The target is a DUF2147 domain-containing protein from Roseobacteraceae, possibly just one domain of it. Its site combines a helix, which offers small hydrophobic patches among charged and polar side chains, with neighbouring strands and loops. The binder is a 121-residue nanobody.

Target sequence: MIKTTAIIATALTLGLGATPAMAGDAAWTYSDGMKLKIKCRSGGCKVTAKKPGGSWVVVEEGKGGNENFQVLEAKYKKVKPAF

Starting nanobody: QVQLQESGGGLVQPGGSLRLSCAASGRIPSNSYSSWFRQAPGKEREFVAVAIWSLGETFYADSVQGRFTVSRDDAKNTVYLQMNSLKPEDTAVYYCAILGFFSSSSGPDYWGQGTQVTVSS

Computed backbone of the complex, before any changes:
């Protein structure tokens, strides 16, 4: 079971609470306590995850852009990374 | 050098079904994502579905989960979007895309021209 937290788009301009699902950033915690972050900019996207009690590791990275962000978000909402 | 062409759009009543096709004119990279996006008038283009070939997995936007299904026919180099239980809110131009977002060596993204789907009583 996955709980989705607020998605922050256009990270360069807004520092206020949750915003609509726009390109840029997402983060949530899986039911077992693993944390996941997605950060996308025009130059690239990076997905990092942290096991409970562990350190952040990069689990996926590639091209940037809003469409790639949306695909990564849809993937990791359904599939917890393995590492 | 991949060209994509969507087909199968049209006018359908609420509750109806359509199958969209996305024919590719070149080799689809094995490490790419085959995806569908849609754009309604006055809105930003939004994600609908993706097939991630390296995982053998498909994922869907929440708004279409359980109603839409992505599949492909490797021999025909074609990706499909089966759309069931259509709603007026599904009205949009539907685009297929081959996304190569892993590593700088994956090359550019490829996009089709779009096909109109209109769900109206």
């Amino acid at each position: 079971m996955i709980k989705t937290t607020a998605i922050i788009a256009t990270a360069l301009t807004l520092g206020l609470g949750a915003t609509p699902a726009m390109a840029g950033d997402a983060a949530w915690t899986y039911s077992d306590g693993m944390k996941l972050k997605i950060k996308c900019r025009s130059g690239g996207c990076k997905v990092t995850a942290k096991k409970p009690g562990g350190s952040w590791v990069v689990v996926e990275e590639g091209k940037g852009g809003n469409e790639n962000f949306q695909v990564l978000e849809a993937k990791y909402k359904k599939v917890k990374p393995a590492f | 050098q991949v060209q994509l062409q969507e087909s199968g759009g049209g006018l359908v009543q609420p509750g109806g079904s359509l199958r969209l096709s996305c024919a590719a004119s070149g080799r689809i990279p094995s490490n790419s994502y085959s995806s569908w996006f849609r754009q309604a008038p006055g809105k930003e283009r939004e994600f609908v579905a993706v097939a991630i070939w390296s995982l053998g997995e498909t994922f869907y936007a929440d708004s279409v989960q359980g109603r839409f299904t992505v599949s492909r026919d490797d021999a025909k180099n074609t990706v499909y979007l089966q759309m069931n239980s259509l709603k007026p809110e599904d009205t949009a131009v539907y685009y297929c895309a081959i996304l190569g977002f892993f590593s700088s060596s994956s090359g550019p993204d490829y996009w089709g021209q779009g096909t109109q789907v209109t769900v109206s009583s």

All structures and binding effects here come from computation, not experiment. Numbering is sequential along each chain and follows no antibody scheme.

At the start, binder Y33, F47 and V50 gather around target V71 on the helix, and Y33 hydrogen-bonds to target E60 and K75. Framework R45 forms a salt bridge with target E67, while CDR3 reaches the region around target K63.

## Step 1: F59L and S103P

Carrying F59L and S103P, the binder is predicted to bind better than the starting design. In CDR2, F59 lies against target A74, K75, K78 and V79, and the smaller leucine keeps only the two lysines. In CDR3, S103 grazes target E61 and G62, whereas proline has no stable contact.

Elsewhere, binder E57 reaches target V79, and binder D109 gains packing against target K63 and a hydrogen bond to N68. Proline may help by stiffening the loop, but neither change can be credited alone. Both enter the running best.

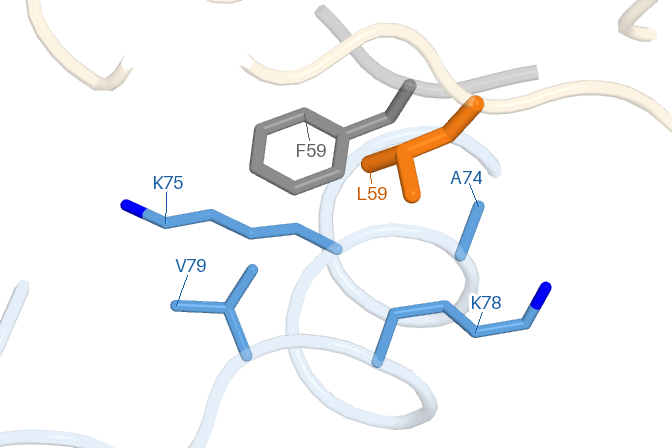
F59L beside target A74, K75, K78 and V79, with the old side chain gray, the new one orange and target residues blue. Each close-up shows one of several predicted models, with close polar atoms joined by dashes; only those that persist from model to model count as bonds in the text.

## Step 2: L99F and S106R

Once L99F and S106R are introduced in CDR3, the nanobody becomes a tighter binder in the model. L99 touches only target V71, while phenylalanine spans N68 and V71, and binder F101 now reaches that valine too. S106 rests on target G62, but arginine finds no steady partner.

Fuller packing against the helix is a plausible explanation, though the changes are not separated. Both are carried forward.

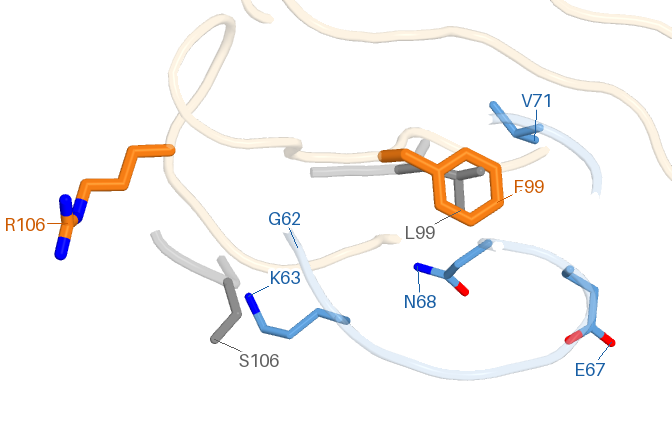
L99F and S106R with target G62, K63, E67, N68 and V71.

## Step 3: L59F and D109N

Predicted binding after L59F and D109N is worse than that of the running best. The restored phenylalanine adds target V79 to its lysine contacts, but binder E57 loses that same valine. In CDR3, N109 keeps the hydrogen bond to target N68 while giving up the contact with K63 and the negative charge that complements it. Either change could be responsible, and neither is kept.

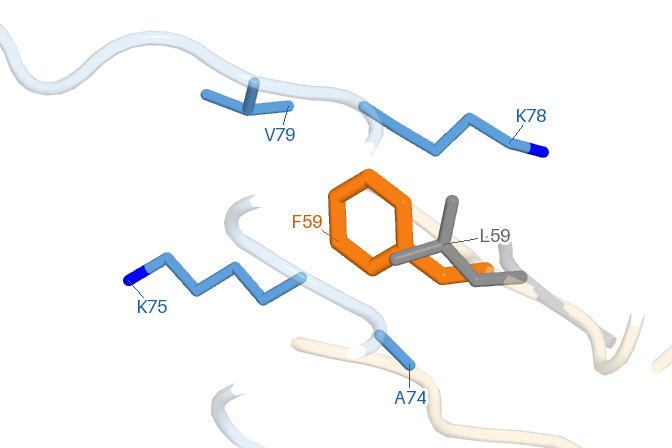
L59F with target A74, K75, K78 and V79.

## Step 4: S35L and F102H

Per the model, binding after S35L and F102H moves sharply downward from the running best. Beforehand, S35 in CDR1 just brushes target V71, and F102 in CDR3 lies against target E61, sharing a backbone-to-backbone hydrogen bond with it. The variant cannot be placed reliably on the target, so there are no new contacts to interpret. Both changes are dropped.

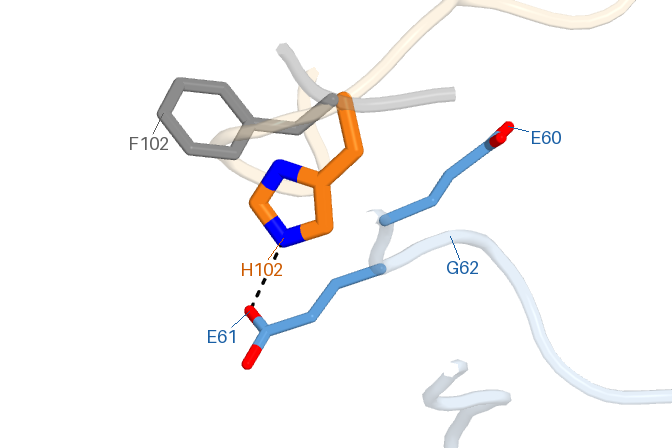
F102H with target E60, E61 and G62.

## Step 5: D109N

Carrying D109N alone, the binder is expected to bind worse than the running best. Like aspartate, the asparagine touches target K63 and hydrogen-bonds to N68, but the backbone bond between binder F102 and target E61 disappears.

The two side chains are nearly the same shape, which suggests that a negative charge near the target lysine helps seat CDR3. This change could also account for the loss in step 3. D109 stays.

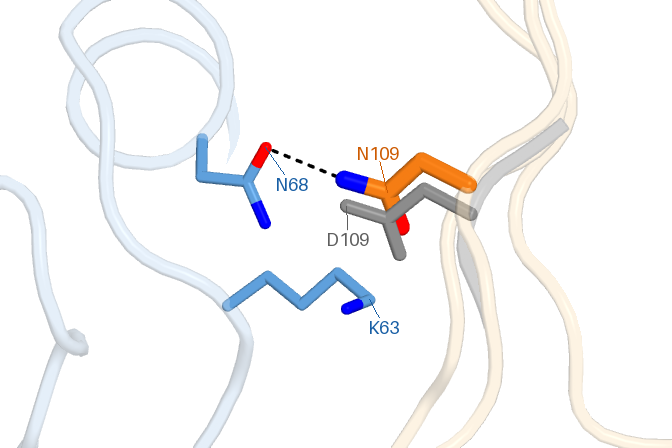
D109N with target K63 and N68.

## Step 6: F101M and P108Y

With F101M and P108Y introduced, the nanobody becomes a weaker binder by prediction. F101 bridges strand and helix, touching target E60, G62, N68, V71 and L72, and methionine keeps all but G62. Binder position 108 only skims target K63 with either residue.

Binder D109 also trades its hydrogen bond to target N68 for a salt bridge with K63. A flexible methionine may fill the space less well than a flat ring, but losing the proline could matter too. Neither change is kept.

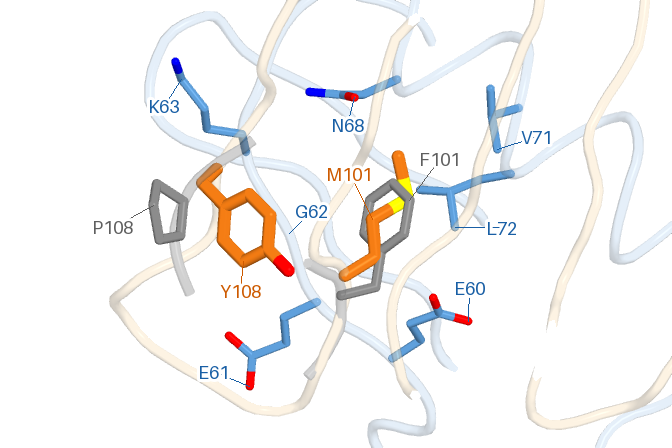
F101M and P108Y with target E60, G62, K63, N68, V71 and L72.

## Step 7: L55I and D109W

Computed binding after L55I and D109W is far worse than that of the running best. In CDR2, L55 grazes target K75 and V79, and isoleucine settles against V79. Tryptophan spreads over target K63, E67 and N68, without the aspartate's charge or its hydrogen bond to N68.

The binder shifts on the target. Its R106 gains a salt bridge with target E61, but F99 loses target N68 and F101 loses target E60 and G62. The bulky ring may be displacing CDR3, although L55I cannot be cleared. Both are discarded.

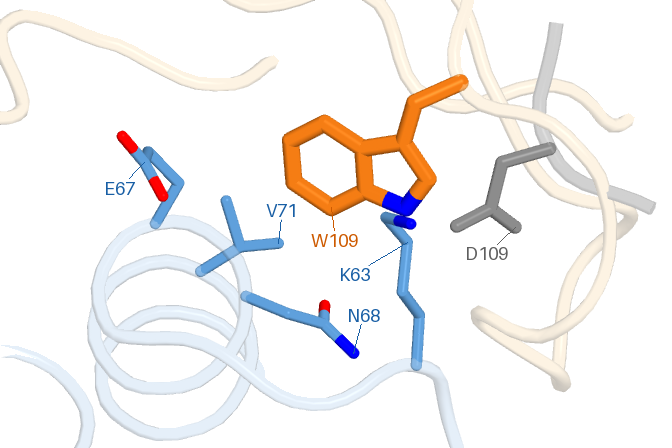
D109W with target K63, E67, N68 and V71.

## Step 8: F99M and S104H

In the model, F99M and S104H move binding downward relative to the running best. Methionine keeps the ring's contacts with target N68 and V71 and adds E67. Binder position 104 swaps a faint touch on target E60 for one on E61.

Although binder R106 gains a hydrogen bond to the target G43 backbone, F101 comes off target V71 and F102 stops packing against target E61. Perhaps the ring at 99 helps organize its neighbours. The running best is unchanged.

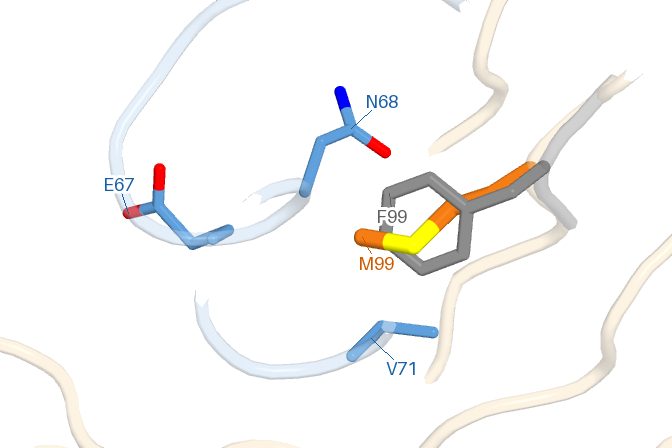
F99M with target E67, N68 and V71.

## Step 9: S35I

Carrying S35I, the binder is predicted to bind far worse than the running best. Isoleucine makes firm contact with target V71, which serine hardly reaches, and binder F99 picks up target E67. However, binder F37 loses its hold on V71.

The likely problem is crowding, since several binder side chains already surround that valine. This would also fit the result with leucine in step 4. S35 is retained.

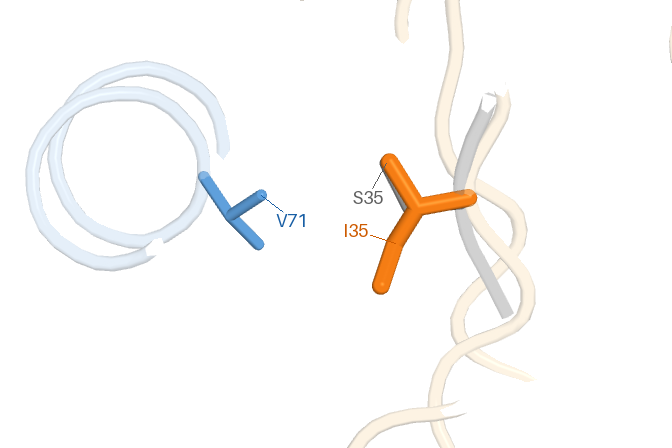
S35I with target V71.

## Step 10: F102S

Once F102S is introduced, the modelled nanobody becomes a tighter binder. Serine gives up the ring's packing on target E61 but preserves the backbone hydrogen bond, which needs no particular side chain.

Binder R106 now lies against target E61 and hydrogen-bonds to the G43 backbone, though it also approaches the like-charged target K46. Removing the ring may give arginine room to settle on the glutamate, a more natural partner for it. F102S joins the running best.

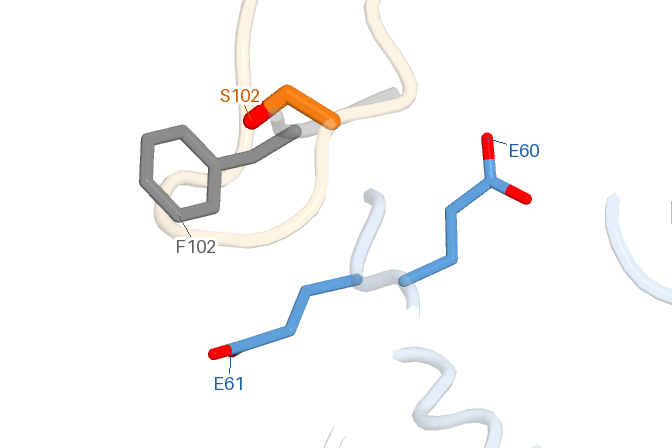
F102S with target E60 and E61.

## Step 11: F101A and R106Y

Predicted binding after F101A and R106Y is far worse than that of the running best. Alanine holds none of the ring's contacts across strand and helix. Tyrosine keeps only target G62, losing the arginine's salt bridge to E61 and hydrogen bond to G43.

Binder S102 and D109 lose their hydrogen bonds as well, suggesting that much of CDR3 loosens. The cost cannot be divided between the two changes, and both are dropped.

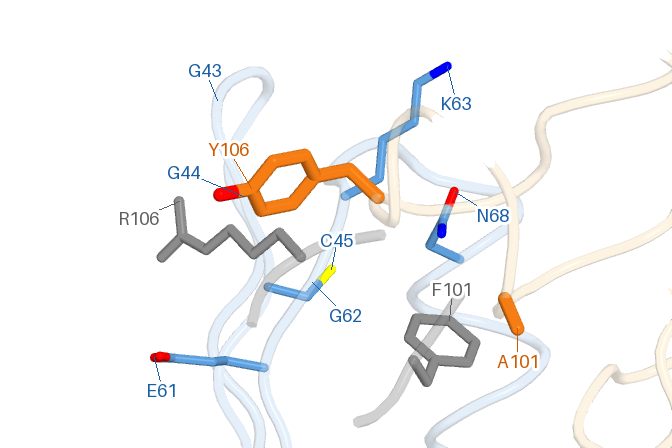
R106Y and F101A with target G43, E61, G62, K63 and N68.

## Step 12: P108R

Per the model, P108R moves binding downward from the running best. Both residues only skim target K63, yet binder R106 loses its hydrogen bond to target G43 and its packing on E61. Proline may be shaping the loop, and another positive charge near the target lysine may be unwelcome. P108 stays.

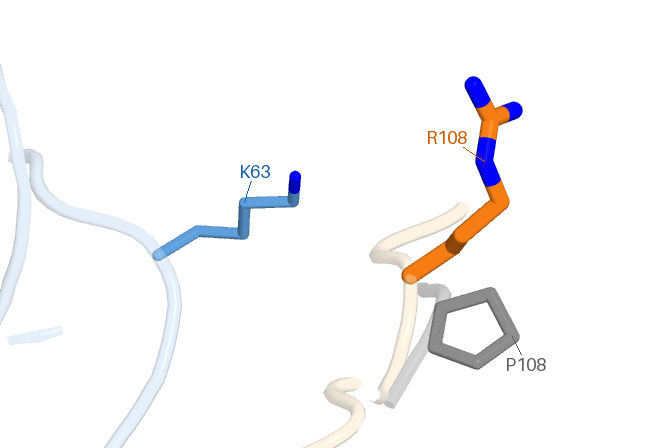
P108R with target K63.

## Step 13: P103Y

Carrying P103Y, the binder is computed to bind worse than the running best. Proline now lightly touches the target strand from V58 to E61, while tyrosine makes no lasting contact. Binder R106 loses both its packing and its salt bridge with target E61. The effect again looks indirect, with proline's restricted backbone probably positioning other residues. P103 is kept.

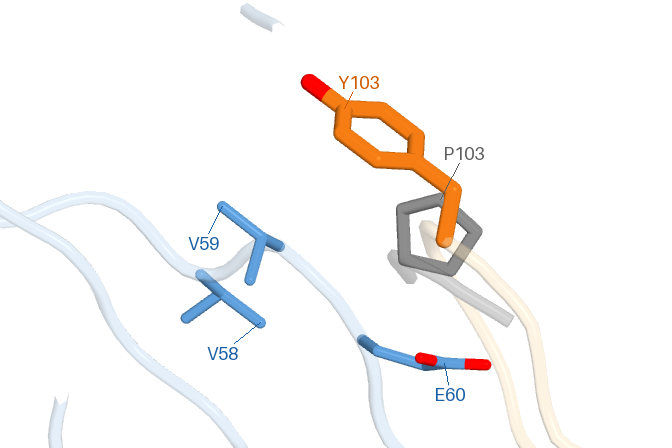
P103Y with target V58, V59 and E60.

## Step 14: S35L and S102R

Once S35L and S102R are introduced, the nanobody is expected to become a far weaker binder. In the running best, S35 sits at the edge of target V71 and S102 bonds to the target E61 backbone. The variant has no trustworthy placement, so contacts cannot explain the result. S35L is the natural suspect given steps 4 and 9, but S102R may contribute. Neither is adopted.

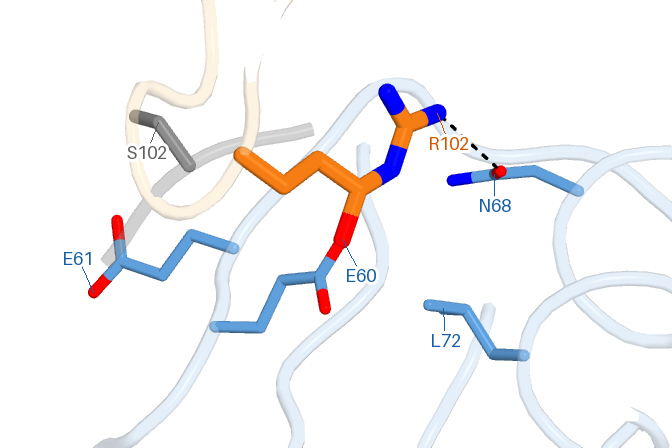
S102R with target E60, E61, N68 and L72.

## Step 15: F101L and P108W

Modelled binding after F101L and P108W is far worse than that of the running best. Leucine merely grazes target E61, G62 and K63, losing the ring's reach to the helix. Tryptophan, like proline, hardly meets target K63.

Binder R106 loses its bond to target G43 and its packing on E61, as it does when P108 alone is replaced. Both changes may therefore carry a cost, and both are discarded.

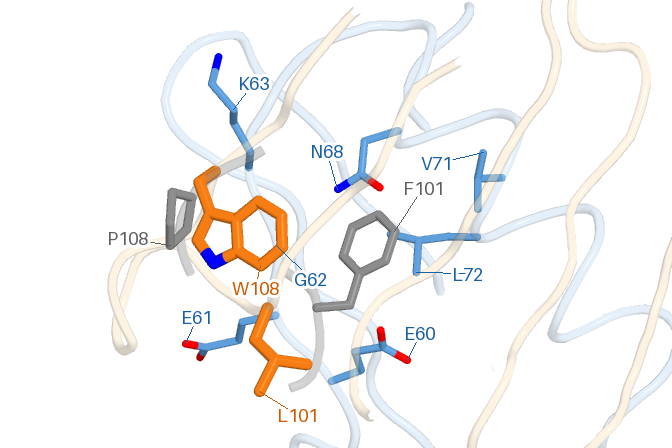
F101L and P108W with target E61, G62, K63, N68, V71 and L72.

## Step 16: F101K

By the model's estimate, F101K sends binding steeply downward from the running best. Lysine makes no stable target contact, and the binder shifts. Some contacts appear, including a backbone hydrogen bond from binder S102 to target K63, but binder F37 loses target V71 and R45 loses its salt bridge with target E67.

A charged side chain probably suits the hydrophobic patch at target V71 and L72 poorly. As a lone change, this is the clearest evidence for F101, which stays.

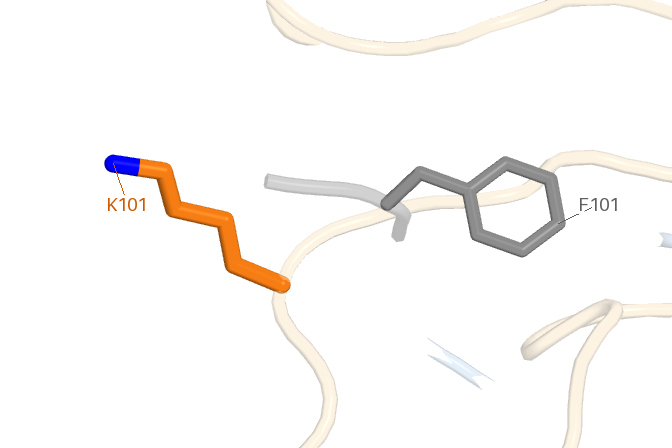
F101K, with the old binder laid onto the new pose and no target residue close enough to be drawn.

## What this target wants

The overall best is the design from step 10, carrying F59L, L99F, F102S, S103P and S106R. It is predicted to bind far better than the start, with a confidently modelled interface.

Final sequence: QVQLQESGGGLVQPGGSLRLSCAASGRIPSNSYSSWFRQAPGKEREFVAVAIWSLGETLYADSVQGRFTVSRDDAKNTVYLQMNSLKPEDTAVYYCAIFGFSPSSRGPDYWGQGTQVTVSS

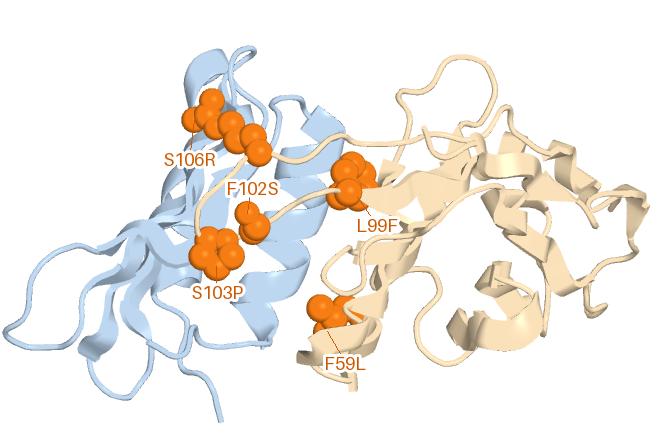
The final complex, with the target pale blue, the binder pale orange and side chains that differ from the start as orange spheres.

The predictions favor a largely aromatic cover for target V71, supplied by binder Y33, F37, F47, V50, F99 and F101. Phenylalanine at 101 links the target's helix and strand, and every variant replacing it fares worse. Binder F99 and L59 are also favored, though only tested alongside other changes.

Around that core, the predictions favor complementary charges: binder R45 by target E67, binder R106 by target E61, and binder D109 near target K63 with its hydrogen bond to N68. In CDR3, a small serine suffices for the backbone bond at 102, and prolines are preferred at 103 and 108 despite little direct contact.

The changes to avoid in the binder are bulk at 35, a small or charged residue at 101, loss of the acid at 109 and replacement of those prolines. An added contact is a poor guide by itself, since it can come at the expense of neighbouring ones.